# Fitting a nanobody to a helix and loop of a Geomicrobium regulatory protein

A surface that mixes oily, polar and charged side chains poses a problem for any binder: it has to cover the nonpolar groups without stripping the polar ones of water and leaving them unpaired. The site considered here, on a transcriptional regulatory protein from Geomicrobium, is such a surface. An exposed helix displays phenylalanine and valine among arginine, asparagine, glutamate and serine, and a loop lies alongside it.

The target, which may be one domain of the full protein, has this sequence: MIRVLICEDDFRVANVHESLVGQFSSFKCVGKATNVQTMMDQINEQDIDLILLDLYLPDGLGVEQIMNVKAAAPNVDIIVITASDERDHVQQAIRYGVYDYIIKSHSFERLEQSLANYVSYFNLMNRSAPFDQEHIDQLLERSLKPESSDFSDLPKGIDGMTLQHVQQLLKAMAEGVTAEEMGENLGASRTTARRYLEYLIQLERAVAMPVYGVVGRPERKYFLK

The starting binder is a nanobody (VHH): QVQLVESGGGLVQAGGSLRLSCAASGSIFGYQVMGWYRQAPGKQRELVAAITSDGVITYADSVKGRFTISRDNAKNTVYLQMNSLKPGDTAVYYCNLFVLNGGYGRDYWGQGTQVTVSS

This is the structural model for those sequences.
């Protein structure tokens, strides 16, 4: 369970971000802050794993606050979500080691993708067994993002490694899965999981069938073709 | 093309209750936050309550515990149950729909409905 603090001066945007986070079973929004002072108070009052941070807050510039956050809570990861595309802001955030930097003018698909990728990163980072070179390469992969020959010409919003993982899970689950169950297994939203499953159907690698339970409303289940 | 239709205002004695409703119609693309703002004479418009389609709620401190916001997604309608009304709640109440798409936010407003709380 990844504990998320949302830092955004517009409470309506913060509430939308909370709704998006809530679509993932792996996340729990544990607080919202509309200014730097409230953000820092909550960091000191509770354990937080991830902060969704806007750089434009009424009582300070959030880029400088990245260092203050990491000093107060060294194990906290930060995803920046901000209107700022200024060169210095981007460079400083990257140099301070933020997990991701998302410019607000992009669609919420970009934020959903970042959250889904973060789940995998968080789980790998917090494994109890020692890291081998493959684990380390996976942790660093988001900054190196190597192109895979198996995933050329994929549609926007479809990541080749995630698509491969969805296929593997579908193969392991011969009784079929719902989009919600696939999302739980991926650590992704139901909407994201459905996108991958429906793409596999478009490729004729999967099929979907209604499955009737005890209660009369059918569930859409996906099977490897 | 988005339209908001409000109802439910009126005159009530202190301690009484009113229920406001607001139905949104038209083509709406993006994540929605619906809610209520109020404006008393000579004051700025202020938040009363807001709710997302997934049920994330914010209340103004002055109404917390007395007002309840709810939403019927099928009817695209938001409700505000106002209990234990005080003379200080007297204002024009405006339905608001905030739509967030691609990081771009847009507000739509109702015409407002008068709530008057007599002592």
């Amino acid at each position: 369970m990844i504990r998320v603090l949302i830092c955004e001066d517009d409470f309506r945007v913060a509430n939308v971000h909370e709704s998006l986070v809530g679509q993932f079973s792996s996340f729990k929004c544990v607080g919202k802050a509309t200014n730097v002072q409230t953000m820092m108070d909550q960091i000191n009052e509770q354990d937080i794993d991830l902060i969704l941070l806007d750089l434009y807050l009424p009582d300070g510039l959030g880029v400088e606050q990245i260092m203050n956050v990491k000093a107060a809570a060294p194990n906290v990861d930060i995803i920046v979500i901000t209107a700022s595309d200024e060169r210095d802001h981007v460079q400083q955030a990257i140099r301070y080691g933020v997990y991701d930097y998302i410019i607000k003018s992009h669609s919420f698909e970009r934020l959903e993708q970042s959250l889904a990728n973060y789940v995998s990163y968080f789980n790998l980072m917090n494994r109890s067994a020692p890291f081998d070179q493959e684990h380390i390469d996976q942790l660093l992969e988001r900054s190196l993002k190597p192109e895979s020959s198996d995933f050329s010409d994929l549609p926007k919003g479809i990541d080749g490694m995630t698509l491969q993982h969805v296929q593997q899970l579908l193969k392991a689950m011969a009784e079929g899965v719902t989009a919600e169950e696939m999302g739980e297994n991926l650590g992704a939203s139901r909407t994201t999981a459905r996108r991958y499953l429906e793409y596999l159907i478009q490729l004729e690698r999967a099929v979907a069938m209604p499955v009737y339970g005890v209660v009369g409303r059918p569930e859409r289940k996906y099977f490897l073709k | 093309q988005v339209q908001l239709v409000e109802s439910g205002g009126g005159l009530v004695q202190a301690g009484g209750s009113l229920r406001l409703s607001c139905a949104a119609s038209g083509s709406i693309f993006g994540y929605q936050v619906m809610g209520w703002y109020r404006q008393a004479p000579g004051k700025q418009r202020e938040l009363v309550a807001a709710i997302t389609s997934d049920g994330v709620i914010t209340y103004a401190d002055s109404v917390k515990g007395r007002f309840t916001i709810s939403r019927d997604n099928a009817k695209n309608t938001v409700y505000l149950q106002m209990n234990s009304l005080k003379p200080g709640d007297t204002a024009v109440y405006y339905c608001n729909l905030f739509v967030l798409n691609g990081g771009y936010g847009r507000d739509y407003w109702g015409q407002g409905t008068q709530v008057t709380v007599s002592s």

All structures and outcomes below come from a structure prediction model rather than from measurement, so real binding may differ. Residues are numbered sequentially along each chain, not by an antibody scheme. Each mutant is made from, and compared with, the best design so far, called the reference.

In the starting model, all three of the binder's variable loops (CDR1, CDR2 and CDR3) meet the target helix, and its framework residues Leu47 and, at the start of CDR2, the neighbouring Ala50 lie against target Phe11. CDR1 and CDR3 also reach the target loop that runs from Lys104 to Phe108.

## Side chains facing the helix

The replacement V33P, in CDR1, lowers predicted affinity. Binder Val33 rests against target Arg12, whereas the proline meets target Val16 in a shifted pose. Binder Asp54 gains a hydrogen bond to target Ser19, but this is evidently not enough. Proline restricts the backbone and has no amide hydrogen, so the cost may lie in the shape of the chain as well as in the lost contact.

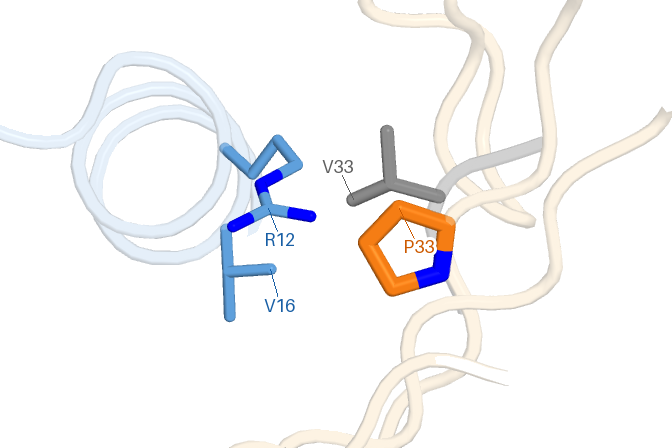
V33P beside target Arg12 and Val16, with the old side chain in gray, the new one in orange and target residues in blue. Only one of the repeated predictions is pictured each time, with dashes for its possible hydrogen bonds; the text counts only contacts that most of the models share.

The CDR2 mutant T52F comes out behind in the prediction. Binder Thr52 touches target Asn15 and hydrogen bonds to target Ser19. Phenylalanine cannot make that bond, and its ring meets target Phe11, Arg12 and Asn15 as the binder moves. New contacts form around CDR3, but binder Tyr31 leaves target Leu20 and Phe108, and binder Asp54 leaves Ser19. The ring is probably too large to fit without rearranging the interface.

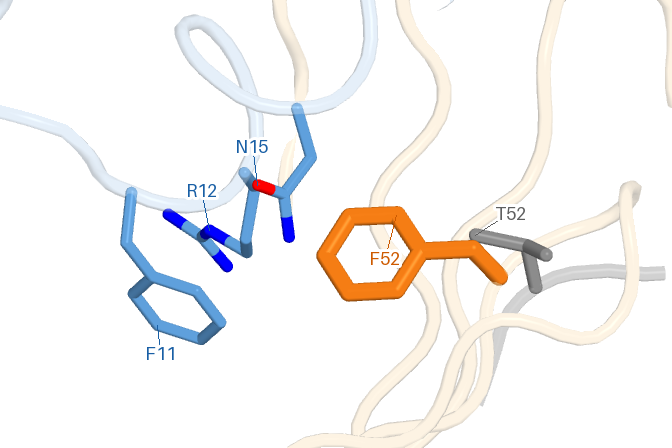
T52F with target Phe11, Arg12 and Asn15, the old binder superimposed on the new pose.

In CDR3, F98S brings a large predicted loss. Binder Phe98 lies against target Arg12 and Val13, where its broad ring can cover the nonpolar parts of both side chains. With serine, the model finds no reliable placement for the binder, so there are no new contacts to interpret. A small polar group presumably leaves this patch uncovered.

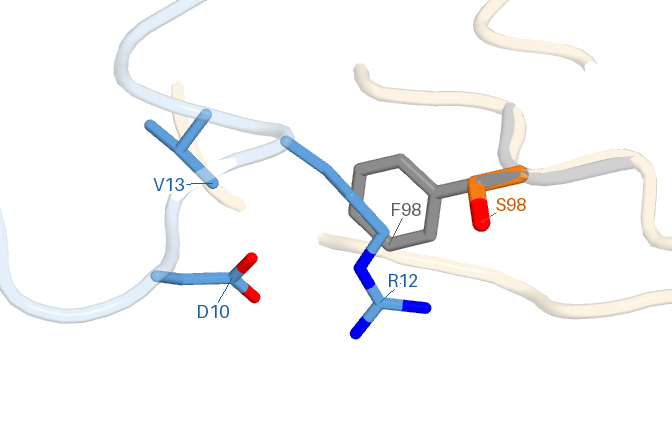
F98S with target Asp10, Arg12 and Val13, the mutant superimposed on the reference pose.

L100P, two residues along CDR3, is predicted to diminish binding. Binder Leu100 spans a hydrophobic patch formed by Val13 and Val16 of the target helix and Phe108 of the target loop. Proline retains only the contact with Phe108. The pose shifts, and binder Tyr31 and Asp54 both gain hydrogen bonds to target Gln23, but these apparently do not repay the loss of leucine's reach across the valines.

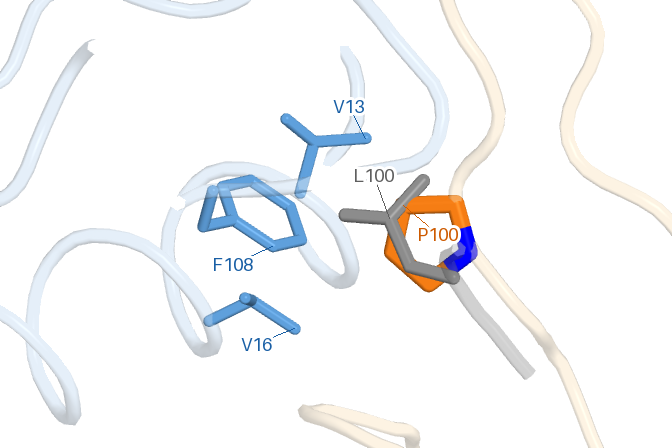
L100P with target Val13, Val16 and Phe108.

## The flanks of the binding loops

With V56I in CDR2, predicted affinity is higher, and this mutant becomes the reference. Both valine and isoleucine lie against target Asn15, Glu18 and Ser19. Nearby, the hydrogen bond to Ser19 passes from binder Thr52 to binder Asp54. Isoleucine keeps valine's branched shape and adds one carbon, which may let it fit more closely against the same residues. Even polar side chains have carbon stems on which a nonpolar group can rest.

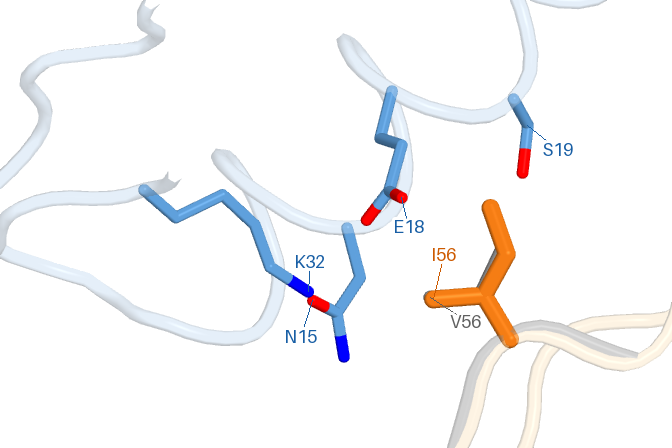
V56I with target Asn15, Glu18, Ser19 and Lys32, the old binder superimposed on the new pose.

The CDR3 replacement D107W ranks far worse. Binder Asp107 forms a salt bridge with target Arg12, the same arginine that binder Val33 and Phe98 touch. Tryptophan removes the negative charge and adds a bulky ring, and the mutant has no dependable pose. Losing the arginine's charged partner is a likely cause, although this mutant cannot separate the effect of charge from that of size.

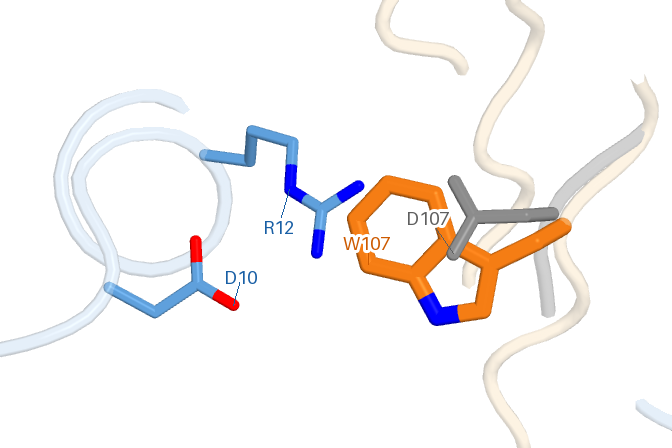
D107W with target Asp10 and Arg12, the mutant superimposed on the reference pose.

I28T, in CDR1, gives a predicted gain and joins V56I in the reference. Neither isoleucine nor threonine at this binder position makes a persistent contact with the target, so the contacts do not explain the result. An indirect effect on the conformation of CDR1 is possible, but remains conjecture.

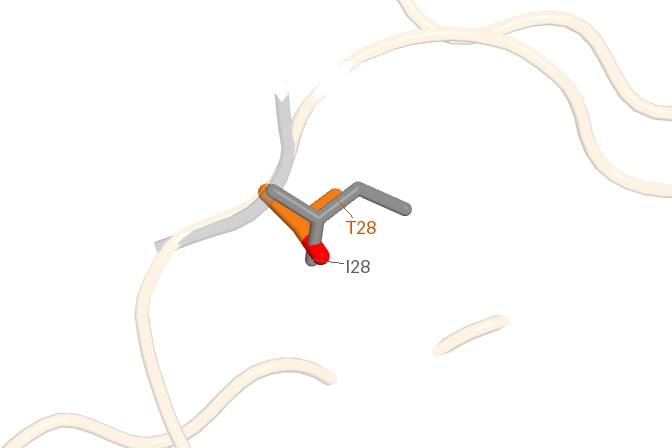
I28T, with no target residue near enough to be drawn.

## CDR2 and the polar side of the helix

The mutant I56P ranks worse than this reference. Binder Ile56 touches target Asn15, Glu18 and Ser19, while proline keeps the first two and loses Ser19. Its side chain curls back onto its own backbone, so it probably covers less of the helix, and it may also constrain CDR2 unfavorably.

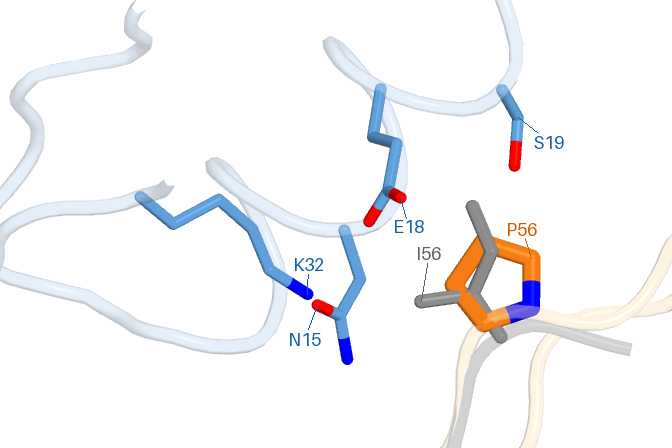
I56P with target Asn15, Glu18, Ser19 and Lys32, the old binder superimposed on the new pose.

Further along CDR2, T58M produces a predicted loss. Binder Thr58 does two jobs, lying against target Phe11 and hydrogen bonding to target Asn15. Methionine preserves the nonpolar contact but gives up the hydrogen bond. A new contact elsewhere, between binder Phe29 and target Ala172, does not make up the difference. Threonine, with both a methyl and a hydroxyl group, seems well suited to a spot where an aromatic ring adjoins an amide.

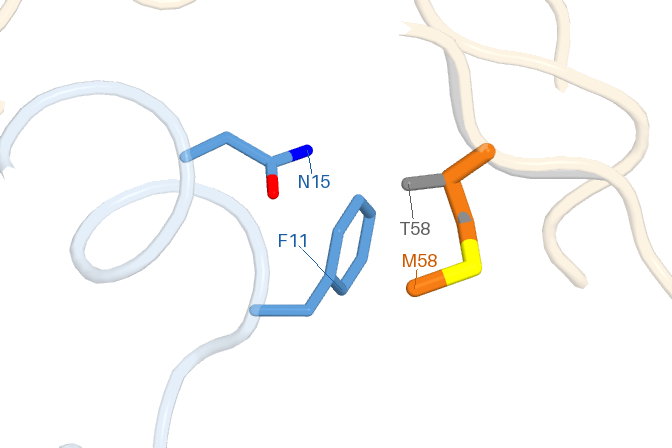
T58M with target Phe11 and Asn15, the old binder superimposed on the new pose.

Predicted affinity is much lower for I56E. Where isoleucine spans target Asn15, Glu18 and Ser19, the new glutamate touches only Glu18, bringing two negative charges close together. Binder Asp54 also loses its hydrogen bond to Ser19. Farther away, binder Tyr31 picks up target Leu20, and the backbone hydrogen bond of binder Gly103 moves from target Ser105, its partner in the current reference, to target Lys104. Charge repulsion on top of lost packing would explain why glutamate costs more here than proline.

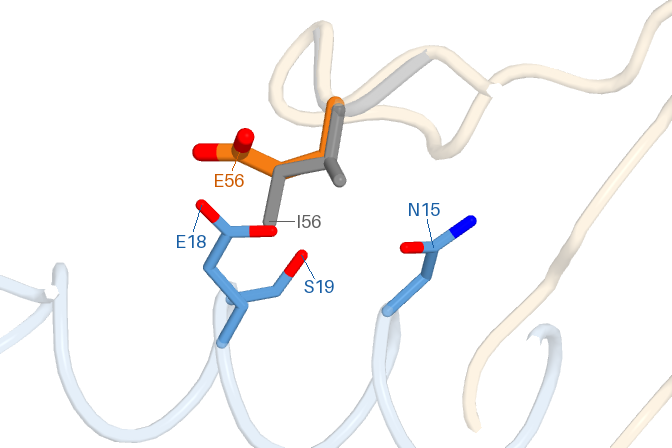
I56E with target Asn15, Glu18 and Ser19, the old binder superimposed on the new pose.

## Across the helix and the adjoining loop

The CDR3 mutant F98I comes out far behind in the prediction. Binder Phe98 touches both Arg12 and Val13 of the target, but isoleucine reaches only Arg12. Binder Tyr31 gains a contact with target Leu20 without rescuing the design. Since isoleucine is strongly hydrophobic, the result suggests that this position also needs the length or flat shape of the ring.

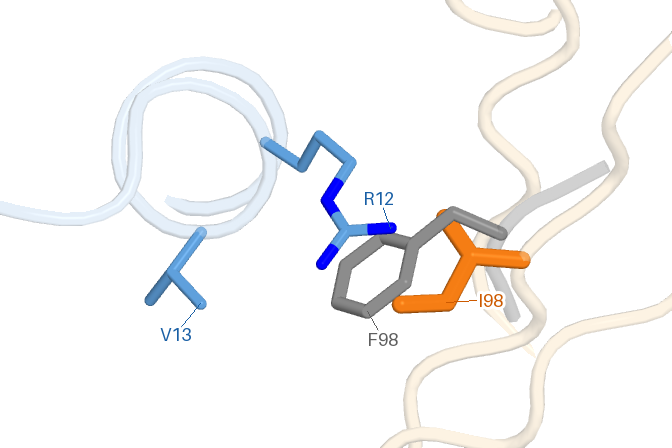
F98I with target Arg12 and Val13.

T52G, in CDR2, is predicted to diminish binding greatly. In the current reference, binder Thr52 rests on target Asn15, whereas glycine makes no lasting contact with the target. Removing the side chain may both leave a gap and make the loop more flexible. Taken with T52F, this points to a preference for intermediate size: enough to meet the helix, but not enough to displace the binder.

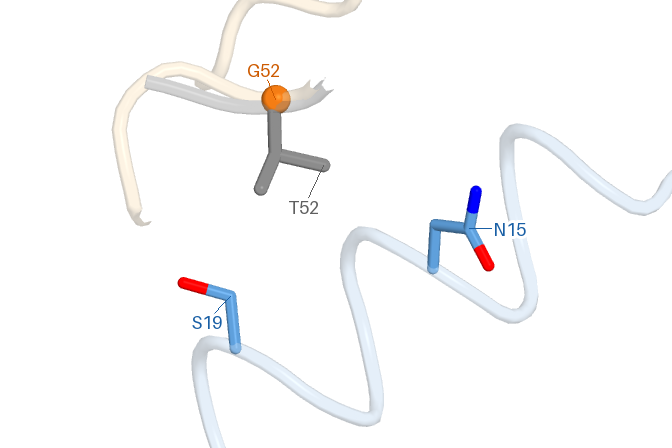
T52G with target Asn15 and Ser19.

In the middle of CDR3, G102A lowers predicted affinity. Binder Gly102 only grazes the target loop from Ser105 to Phe108. Alanine's contacts are similarly faint, involving target Lys104, Ser105, His106, Phe108, His165 and Asn185. Binder Tyr31 gains a hydrogen bond to target Glu112, but binder Gly103 loses its backbone hydrogen bond to Ser105. Glycine allows backbone angles that are costly for other residues, and that freedom may help its neighbour pair with the target loop.

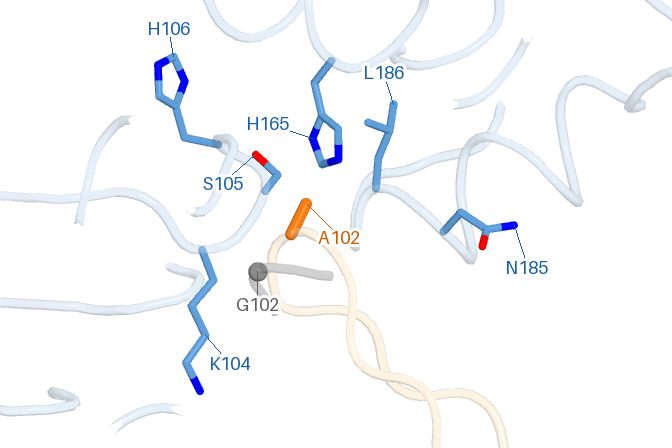
G102A with target Lys104, Ser105, His106, His165, Asn185 and Leu186, the old binder superimposed on the new pose.

The replacement F98L results in a large predicted loss. Like isoleucine, leucine keeps phenylalanine's contact with target Arg12 and loses the one with target Val13. Binder Asn96 gains a hydrogen bond to Arg12 and binder Tyr31 meets target Leu20, yet these do not compensate. Serine and two differently branched aliphatic residues all fall far short, which strengthens the inference that the aromatic ring matters.

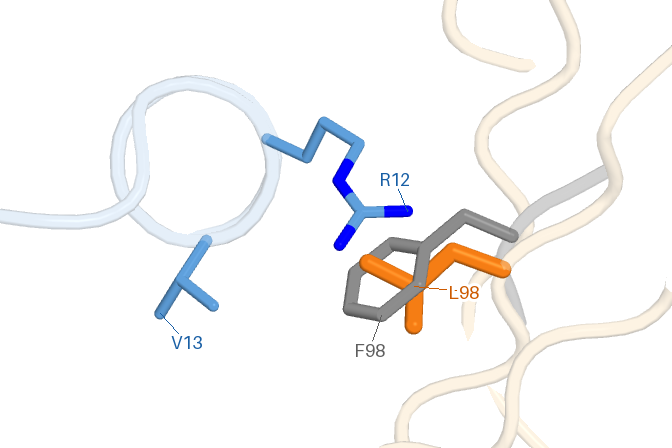
F98L with target Arg12 and Val13.

Y104F, also in CDR3, leaves predicted affinity essentially unchanged, and the reference keeps its tyrosine. Either ring at binder position 104 lies against target His106. The two residues differ only by a hydroxyl group, which therefore appears to contribute little. Whether the ring itself is needed is not tested.

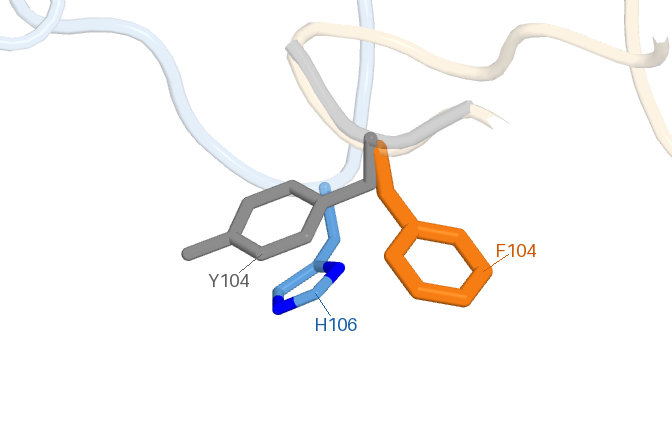
Y104F with target His106, the old binder superimposed on the new pose.

The CDR1 mutant Y31P ranks worse. In the reference, binder Tyr31 touches target Val16 and Phe108 and hydrogen bonds to target Gln23. Proline retains the nonpolar contacts but loses the hydrogen bond, and the backbone bond between binder Gly103 and target Ser105 disappears as well. Tyrosine's advantage probably lies in covering the hydrophobic patch while reaching a polar partner beyond it, though proline may also distort CDR1.

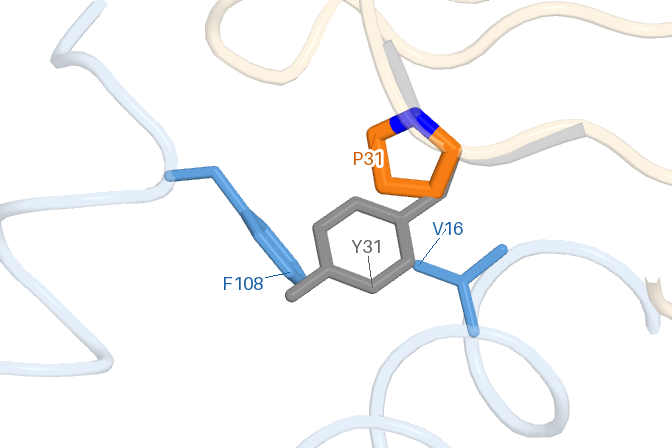
Y31P with target Val16 and Phe108, the old binder superimposed on the new pose.

## The whole interface

The best design carries V56I and I28T. It ranks far better than the starting nanobody, and its interface is predicted with confidence.

Its sequence is: QVQLVESGGGLVQAGGSLRLSCAASGSTFGYQVMGWYRQAPGKQRELVAAITSDGIITYADSVKGRFTISRDNAKNTVYLQMNSLKPGDTAVYYCNLFVLNGGYGRDYWGQGTQVTVSS

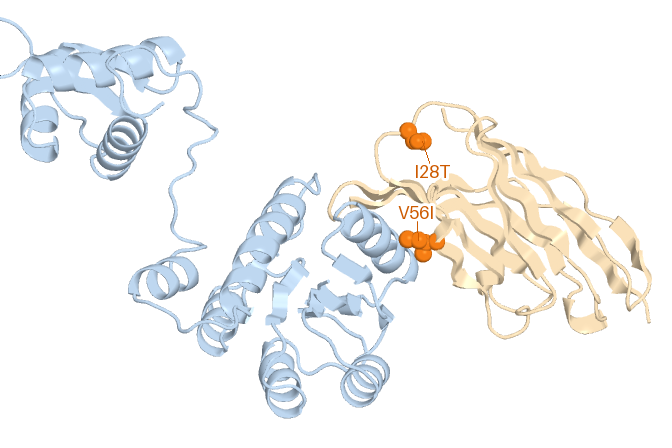
The final complex, with the target in pale blue, the binder in pale orange and the side chains introduced by I28T and V56I as orange spheres.

The predictions favor a binder that meets target Arg12 with both shape and charge. That means an aromatic ring at binder position 98, broad enough to reach target Val13 too, an aspartate at 107 for the salt bridge, and a valine at 33 alongside. Over the hydrophobic patch around target Val16 and Phe108, they favor the reach of binder Leu100 and Tyr31.

Along the polar side of the helix, the preference is for compact, branched binder residues: threonine at 52, isoleucine at 56, and threonine at 58, where it can hydrogen bond to target Asn15. Beside the target loop, glycine is preferred to alanine at binder position 102, while tyrosine and phenylalanine serve about equally at 104. Threonine is favored over isoleucine at 28, for reasons the contacts do not reveal.

The replacements to avoid, according to the predictions, are a small or aliphatic residue at 98, a bulky neutral one at 107, a negative charge at 56 next to target Glu18, either a large ring or no side chain at 52, methionine at 58, and proline at 31, 33, 56 or 100.